Q: What is the target, and where is its site?

A: It is a copper-binding protein of the plastocyanin/azurin family from Halobacteria, possibly just one domain. The site spans a helix near its N-terminus and a neighbouring surface made mostly of loops. Nothing here is measured: all structures and effects on binding are computed predictions.

Q: The target sequence is MQKNRRKTLKQIAVVATTLGVAGCSNSADSGTAESENGTAEPGNSGSTNQEESDYTVGMYTDLYNDPVGLHIQPGETVSFKLVSGAHSATAYHPDNENALRRRIPEGAEAWDTGVFGDTGTTREVTFETEGTHDYYCIPHKMVGMVGRIVVGEPGGPAEESENPDMKLPDSQRIVDEDKVTWEDWQSNV

The starting binder, a three-helix minibinder of 65 residues, is MSREEFFERLDEHYDTLLMIDDEDEAILLIRIFFRMQKERGADVSDEEFDELFRILLEMWREAKR

Modelled complex:
Amino acid sequence: MQKNRRKTLKQIAVVATTLGVAGCSNSADSGTAESENGTAEPGNSGSTNQEESDYTVGMYTDLYNDPVGLHIQPGETVSFKLVSGAHSATAYHPDNENALRRRIPEGAEAWDTGVFGDTGTTREVTFETEGTHDYYCIPHKMVGMVGRIVVGEPGGPAEESENPDMKLPDSQRIVDEDKVTWEDWQSNV
Amino acid sequence: MSREEFFERLDEHYDTLLMIDDEDEAILLIRIFFRMQKERGADVSDEEFDELFRILLEMWREAKR
């Protein structure tokens, strides 16, 4: 299935306009990338009986998260609300499909709301590990539908380089301002 | 962004493009992705982007048959 795609993409890198020459069935590097779910435990027994916390991240058909940056404390829960479209909030963890890189603190477990599309519904994630947690929307990763949650203080792999999918607010700004809304951030992307 | 970096980034995202079932949405996402790479200075001409768009969309269509 993906074999033909990889051969064609390499042909494009070498020859600009010739397509369909051959090799529809040839592949060197097929997608054996079966993603198995990491721990997809959005809310767990660690919940503090917080019903719907003040921490809500909206996910929109225009392919953004609002707020795009959010500061919380360890043990707190974020509700990811589907405002429009179909989206996920998925941690940059190697156990998650297509993450490619770790951008959550060392020792933090993978988390993933999964893709959902029922407008107005929420999926919750409780954050125990201090540091910077980047996440992406699985189907919209290529266009930079990403976000950042700072738990306590900034730290971890996400601080070592820019997010490769889209620029995110500096973690210290997120801490200083408690959140960075999409309205305030969108001119940067 | 070098030409090589552009194709590497495109290759990294192809699997997520295949998750899109609606053709109009796939078209939109490819257009957005190319605009983003142009703004990042990808060493790819407008004519090459046009040809790549046609090729990617056909590959997507073929994958959905």
């Amino acid at each position: 299935m993906q074999k033909n795609r990889r051969k064609t993409l390499k042909q494009i890198a070498v020859v600009a306009t010739t397509l369909g020459v051959a090799g529809c069935s040839n592949s060197a590097d097929s997608g054996t990338a079966e993603s198995e779910n990491g721990t997809a435990e959005p809310g767990n027994s660690g919940s503090t009986n917080q019903e719907e916390s003040d921490y809500t991240v909206g996910m929109y058909t225009d392919l953004y998260n609002d707020p795009v940056g959010l500061h919380i404390q360890p043990g707190e829960t974020v509700s990811f609300k589907l405002v429009s479209g179909a989206h996920s909030a998925t941690a940059y963890h190697p156990d998650n499909e297509n993450a490619l890189r770790r951008r959550i603190p060392e020792g933090a477990e993978a988390w993933d709301t999964g893709v959902f599309g029922d407008t107005g519904t929420t999926r919750e994630v409780t954050f125990e590990t201090e540091g910077t947690h980047d996440y992406y929307c699985i189907p919209h990763k290529m266009v930079g539908m990403v976000g950042r949650i700072v738990v306590g203080e900034p730290g971890g792999p996400a601080e070592e380089s820019e997010n490769p999918d889209m620029k995110l607010p500096d973690s210290q700004r997120i801490v200083d301002e408690d959140k960075v809304t999409w309205e305030d951030w969108q001119s940067n992307v | 962004m070098s030409r090589e970096e552009f194709f590497e980034r495109l290759d990294e995202h192809y699997d997520t493009l295949l998750m899109i079932d609606d053709e109009d949405e796939a078209i939109l996402l490819i257009r957005i992705f190319f605009r983003m790479q142009k703004e990042r200075g990808a060493d790819v001409s407008d004519e090459e982007f046009d040809e790549l768009f046609r090729i990617l969309l056909e590959m997507w269509r073929e994958a959905k048959r």

Call the best design so far the template. Binder Val44, in a loop, has no lasting target contact. Is Val44Ala expected to enhance or reduce affinity?

A: It is expected to do neither. Ala44 makes no lasting contact either, which probably explains the tolerance, although the pose shifts. The template stays.

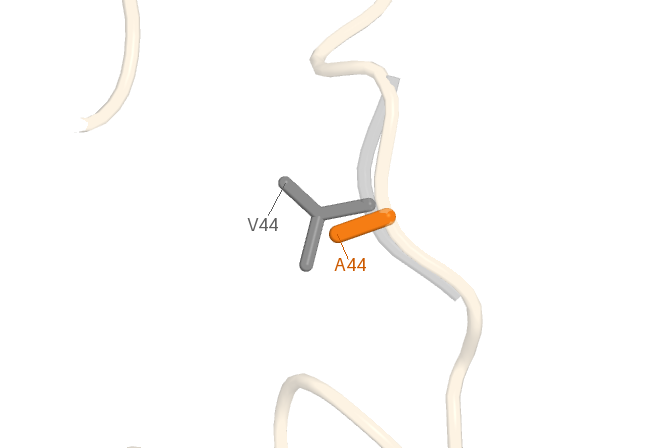
Val44Ala, with no target residue near enough to draw; close-ups show old side chains gray, new ones orange and target residues blue. Dashes in these pictures mark polar contacts in a single prediction; the text follows the consensus of the predictions, so the two can differ.

Q: In Glu12Gln+Glu48Gln, binder Glu12 (helix 1) originally contacts target Leu100 and forms a salt bridge with Arg101, while Glu48 (helix 3) grazes target Ala16. Is predicted binding improved over the template?

A: No, it is on a par, so the template stays. Gln12 keeps target Leu100 without the salt bridge, and Gln48 brushes target Thr17 and Gly20. Both charges seem dispensable.

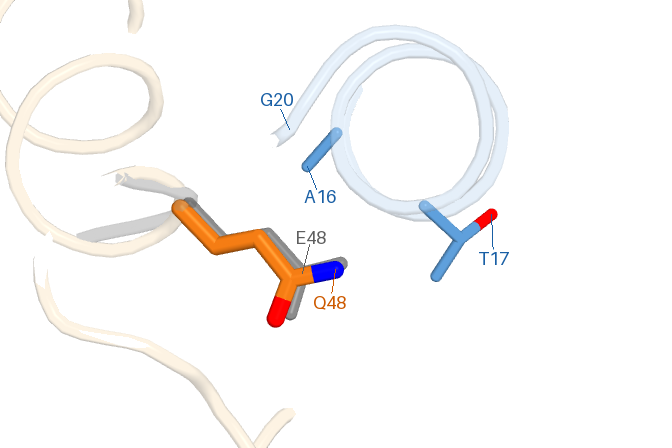
Glu48Gln with target Ala16, Thr17 and Gly20.

Q: Binder Leu17 (helix 1) rests against target Met142, and Arg40 (helix 2) hydrogen-bonds to target Asp165's backbone. Does Leu17Asn+Arg40Phe show enhanced predicted affinity?

A: No, it is greatly diminished, with no reliable pose, and the variant is dropped. Asparagine is a polar substitute for leucine, and phenylalanine cannot donate arginine's hydrogen bond; either could be responsible.

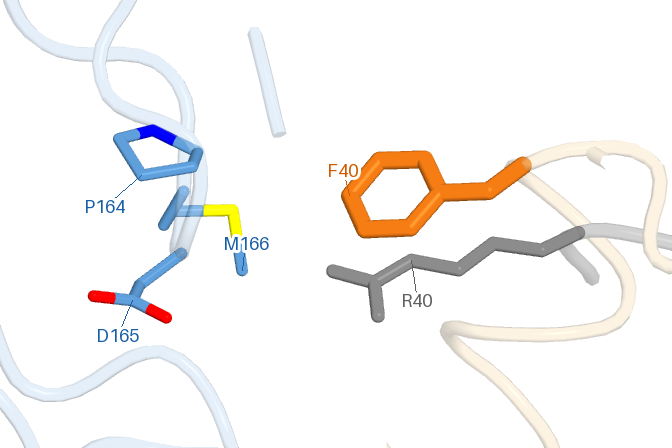
Arg40Phe with target Pro164, Asp165 and Met166.

Q: In helix 1, binder Tyr14 lies against target Arg5, and Asp15 forms a salt bridge with it. Is Tyr14Gln+Asp15Gln expected to enhance or reduce affinity?

A: Neither is expected, and the template stays. In a shifted pose, Gln14 meets target Leu9 and Gln15 skims target Gln2 and Asn98. The original Arg5 contacts appear replaceable.

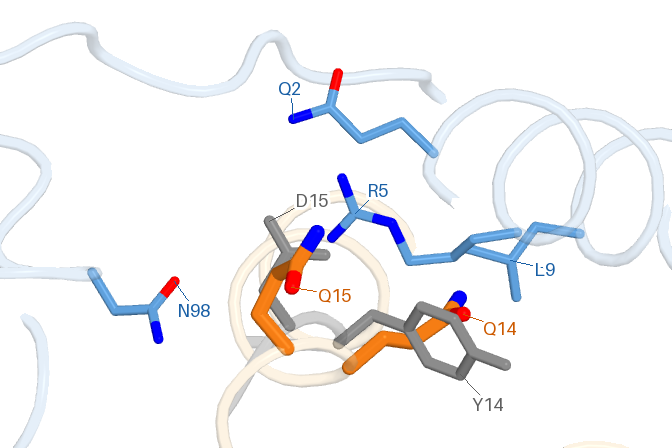
Tyr14Gln+Asp15Gln with target Gln2, Arg5, Leu9 and Asn98.

Q: Asp15Asn+Phe33Arg replaces that same aspartate and binder Phe33 (helix 2), which touches target Met142. Does predicted binding improve?

A: No, it declines, no dependable pose emerges, and the variant is discarded. Since losing Asp15 is tolerated in the previous variant, a charge beside the nonpolar methionine is the likelier cause, though it is not isolated.

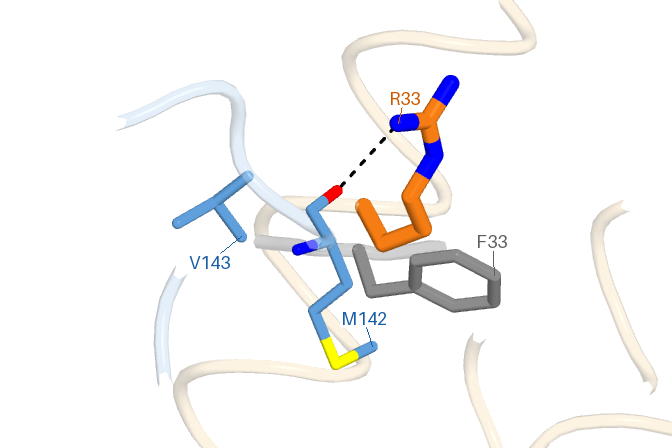
Phe33Arg with target Met142 and Val143.

Q: In helix 1, binder His13 contacts target Lys141 and Met142 and hydrogen-bonds to Asp165; Thr16 touches target Asn98. Does His13Phe+Thr16Glu show enhanced predicted affinity?

A: Yes, and it becomes the template. In a shifted pose, Phe13 lies against target Met142. Glu16 contacts target Lys141 and Met142, forming a salt bridge with the former and a hydrogen bond to the latter's backbone. The nonpolar ring and the longer, acidic side chain could both contribute.

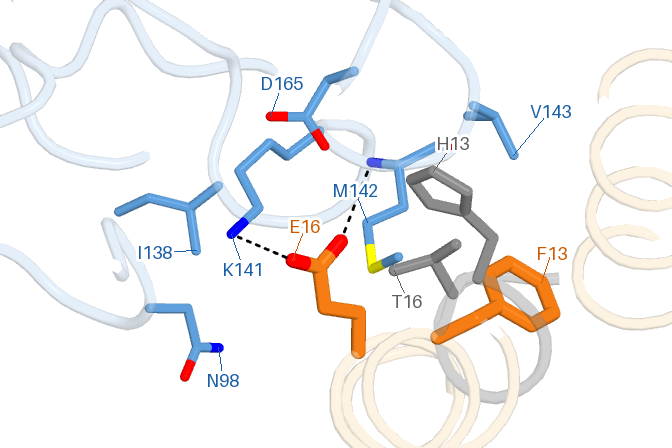
His13Phe+Thr16Glu with target Asn98, Lys141, Met142 and Asp165.

Q: Binder Glu4 (helix 1) grazes target Lys10, and Leu56 (helix 3) sits against target Leu9. Is Glu4His+Leu56Met expected to enhance or reduce affinity?

A: It is expected to reduce it, so the template stays. Neither new residue holds a contact, and binder Glu16 loses its packing against target Lys141 and its bond to the Met142 backbone. That indirect loss may matter.

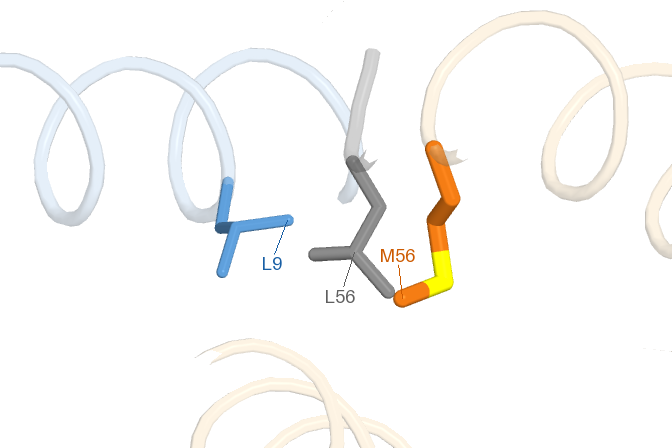
Leu56Met with target Leu9.

Q: Binder Lys38 (helix 2) has no lasting target contact, while Met59 (helix 3) touches target Leu9. Does Lys38Tyr+Met59Val improve predicted binding?

A: No, it is on a par, and the template stays. Neither new residue engages the target, and binder Ile55 and Leu56 also lose contacts, suggesting that helix 3's packing is of secondary importance.

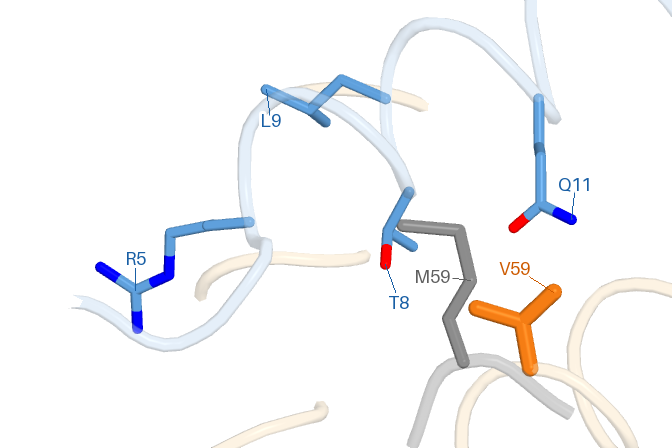
Met59Val with target Arg5, Thr8, Leu9 and Gln11.

Q: Binder Met36 (helix 2) nestles against target Val143. Does Met36Arg show enhanced predicted affinity?

A: No, it is sharply diminished, with no trustworthy pose, and the variant is dropped. This lone replacement probably forces a charge into a hydrophobic contact.

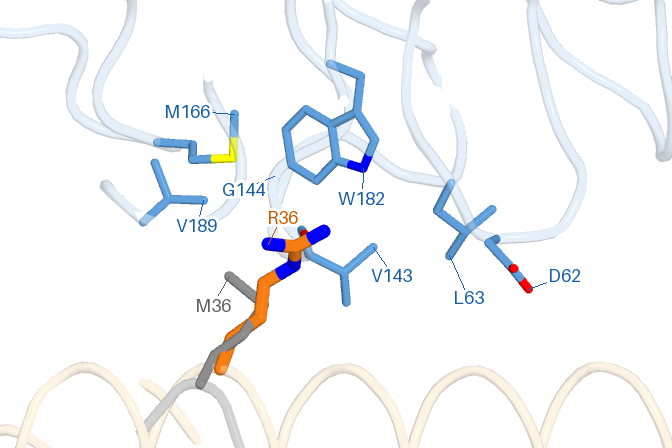
Met36Arg with target Asp62, Leu63, Val143 and Met166.

Q: Binder Glu12 now touches target Leu100 and Met142, while Leu28 (helix 2) has no lasting target contact. Is Glu12Gln+Leu28Trp expected to enhance or reduce affinity?

A: It is expected to enhance it greatly, making this the template. Gln12 keeps target Met142, and Trp28 reaches target Leu63. Binder Phe13 gains target Val143, and Glu16 gains target Pro139 while losing its salt bridge. The large indole plausibly extends the hydrophobic interface. Glu12Gln appears earlier in a neutral variant, but with a different template and partner, so the credit remains unassigned.

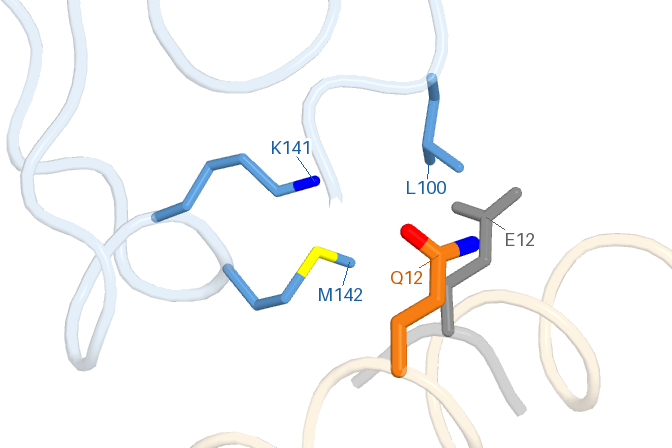
Glu12Gln with target Leu100, Lys141 and Met142.

Q: Binder Glu8 (helix 1) has no persistent target contact. Does Glu8Arg improve predicted binding?

A: No, it is on a par, and the template stays. Arg8 finds no partner either, which probably makes the charge reversal harmless.

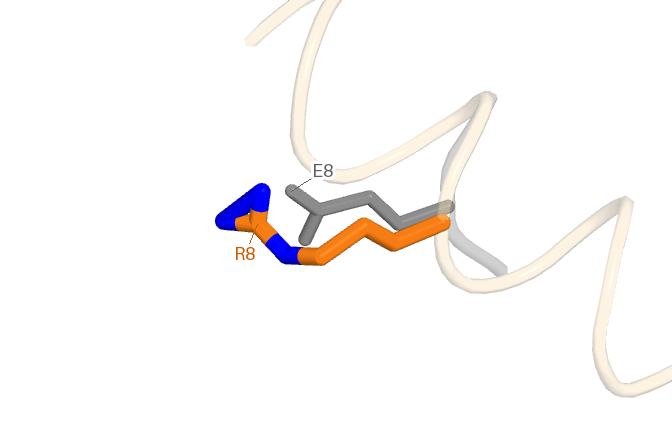
Glu8Arg, with no target residue near enough to draw.

Q: Binder Gln37 (helix 2) just brushes target Met142. Does Gln37Met show enhanced predicted affinity?

A: Yes, and it becomes the template. Met37 makes no lasting target contact, and in the shifted pose binder Asp15 loses a salt bridge with target Arg6. The contacts do not explain the gain.

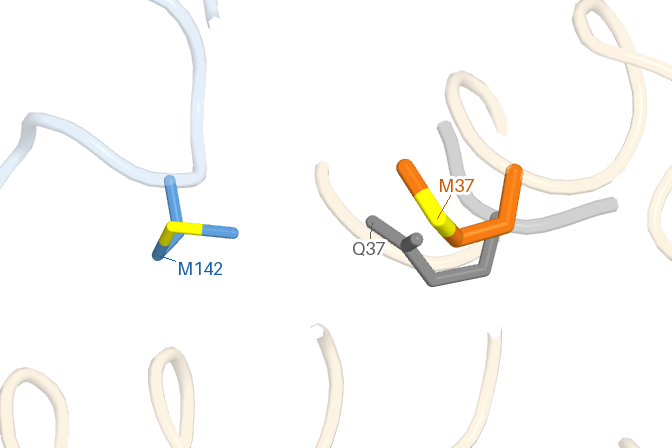
Gln37Met with target Met142.

Q: Binder Glu16 lies against target Pro139, Lys141 and Met142, hydrogen-bonding to the backbone of the last two. Is Glu16Asp expected to enhance or reduce affinity?

A: It is expected to reduce it greatly, so the template stays. Asp16 keeps its interactions with target Pro139 and Met142 but loses those with Lys141. The charge is unchanged, so the shorter reach is the likely problem.

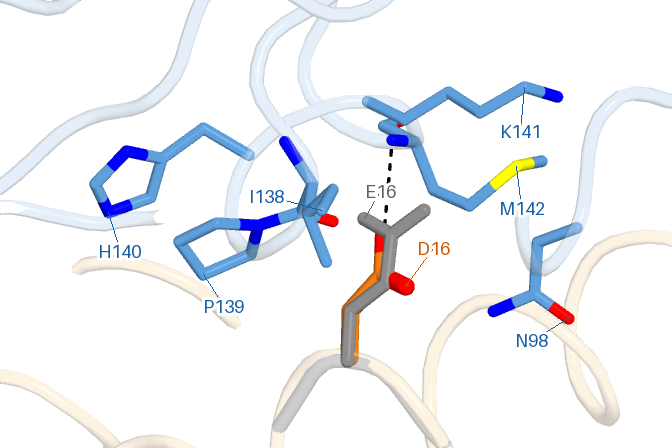
Glu16Asp with target Pro139, His140, Lys141 and Met142.

Q: Binder Leu29 (helix 2) contacts target His140 and Val143, and Glu51 (helix 3) touches target Ala16. Does Leu29Ile+Glu51Gln improve predicted binding?

A: No, it declines, and the variant is discarded. Ile29 keeps only target Val143, and Gln51 merely grazes target Ala16. Binder Glu16 regains its salt bridge but loses target Pro139, and Phe13 loses target Val143. Isoleucine's branching near the backbone may spoil the fit, though neither replacement is isolated.

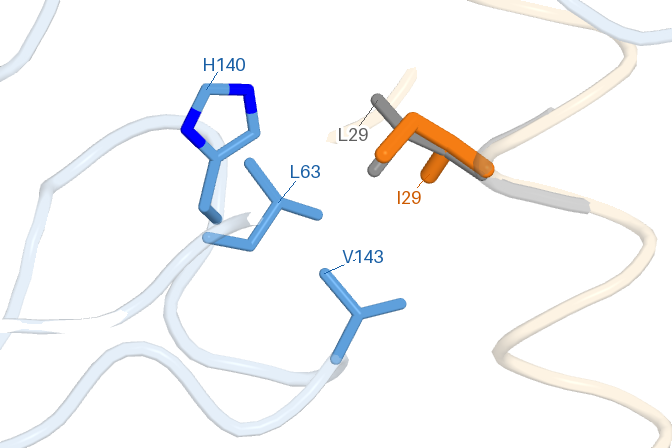
Leu29Ile with target Leu63, His140 and Val143.

Q: Binder Phe7 (helix 1) sits against target Leu9, Lys10 and Ala13, while loop residue Asp21 has no lasting target contact. Does Phe7Trp+Asp21Met show enhanced predicted affinity?

A: No, it is greatly diminished, with no reliable pose, and the template stays. Tryptophan may crowd the target helix, or methionine may disturb the binder's loop.

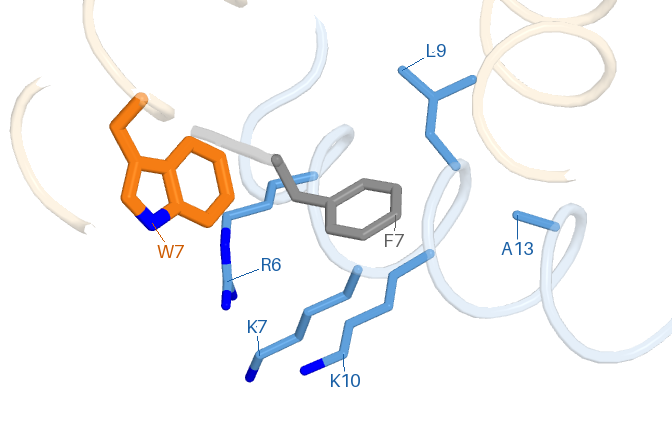
Phe7Trp, overlaid on the template's pose, with target Arg6, Leu9, Lys10 and Ala13.

Q: Which design is best overall?

A: The one carrying Glu12Gln+His13Phe+Thr16Glu+Leu28Trp+Gln37Met. It is predicted to bind far better than the start, with a confidently modelled interface. Its sequence is MSREEFFERLDQFYDELLMIDDEDEAIWLIRIFFRMMKERGADVSDEEFDELFRILLEMWREAKR

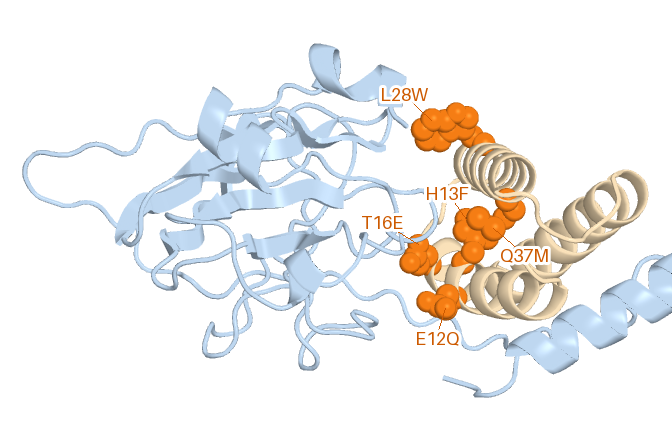
The final complex, with the target pale blue, the binder pale orange and side chains that differ from the start as orange spheres.

Q: What does this target want from a binder?

A: The predictions favor hydrophobic cover for target Met142 and Val143, supplied by binder Phe13, Leu29, Ile32, Phe33 and Met36, with Trp28 extending it to target Leu63. Binder position 16 needs glutamate's reach to the backbone of target Lys141 and Met142. Methionine is preferred to glutamine at binder position 37, for unclear reasons. Binder Phe7 against the target helix and Arg40 at the target Asp165 backbone seem worth keeping, although each is replaced only in a pair.

Salt bridges to target Arg5 and Arg101 look optional, and binder positions 8 and 44 tolerate the replacements tried. The predictions argue most clearly against shortening binder Glu16 or putting arginine at 36, and more tentatively against arginine at 33, asparagine at 17, isoleucine at 29 or tryptophan at 7.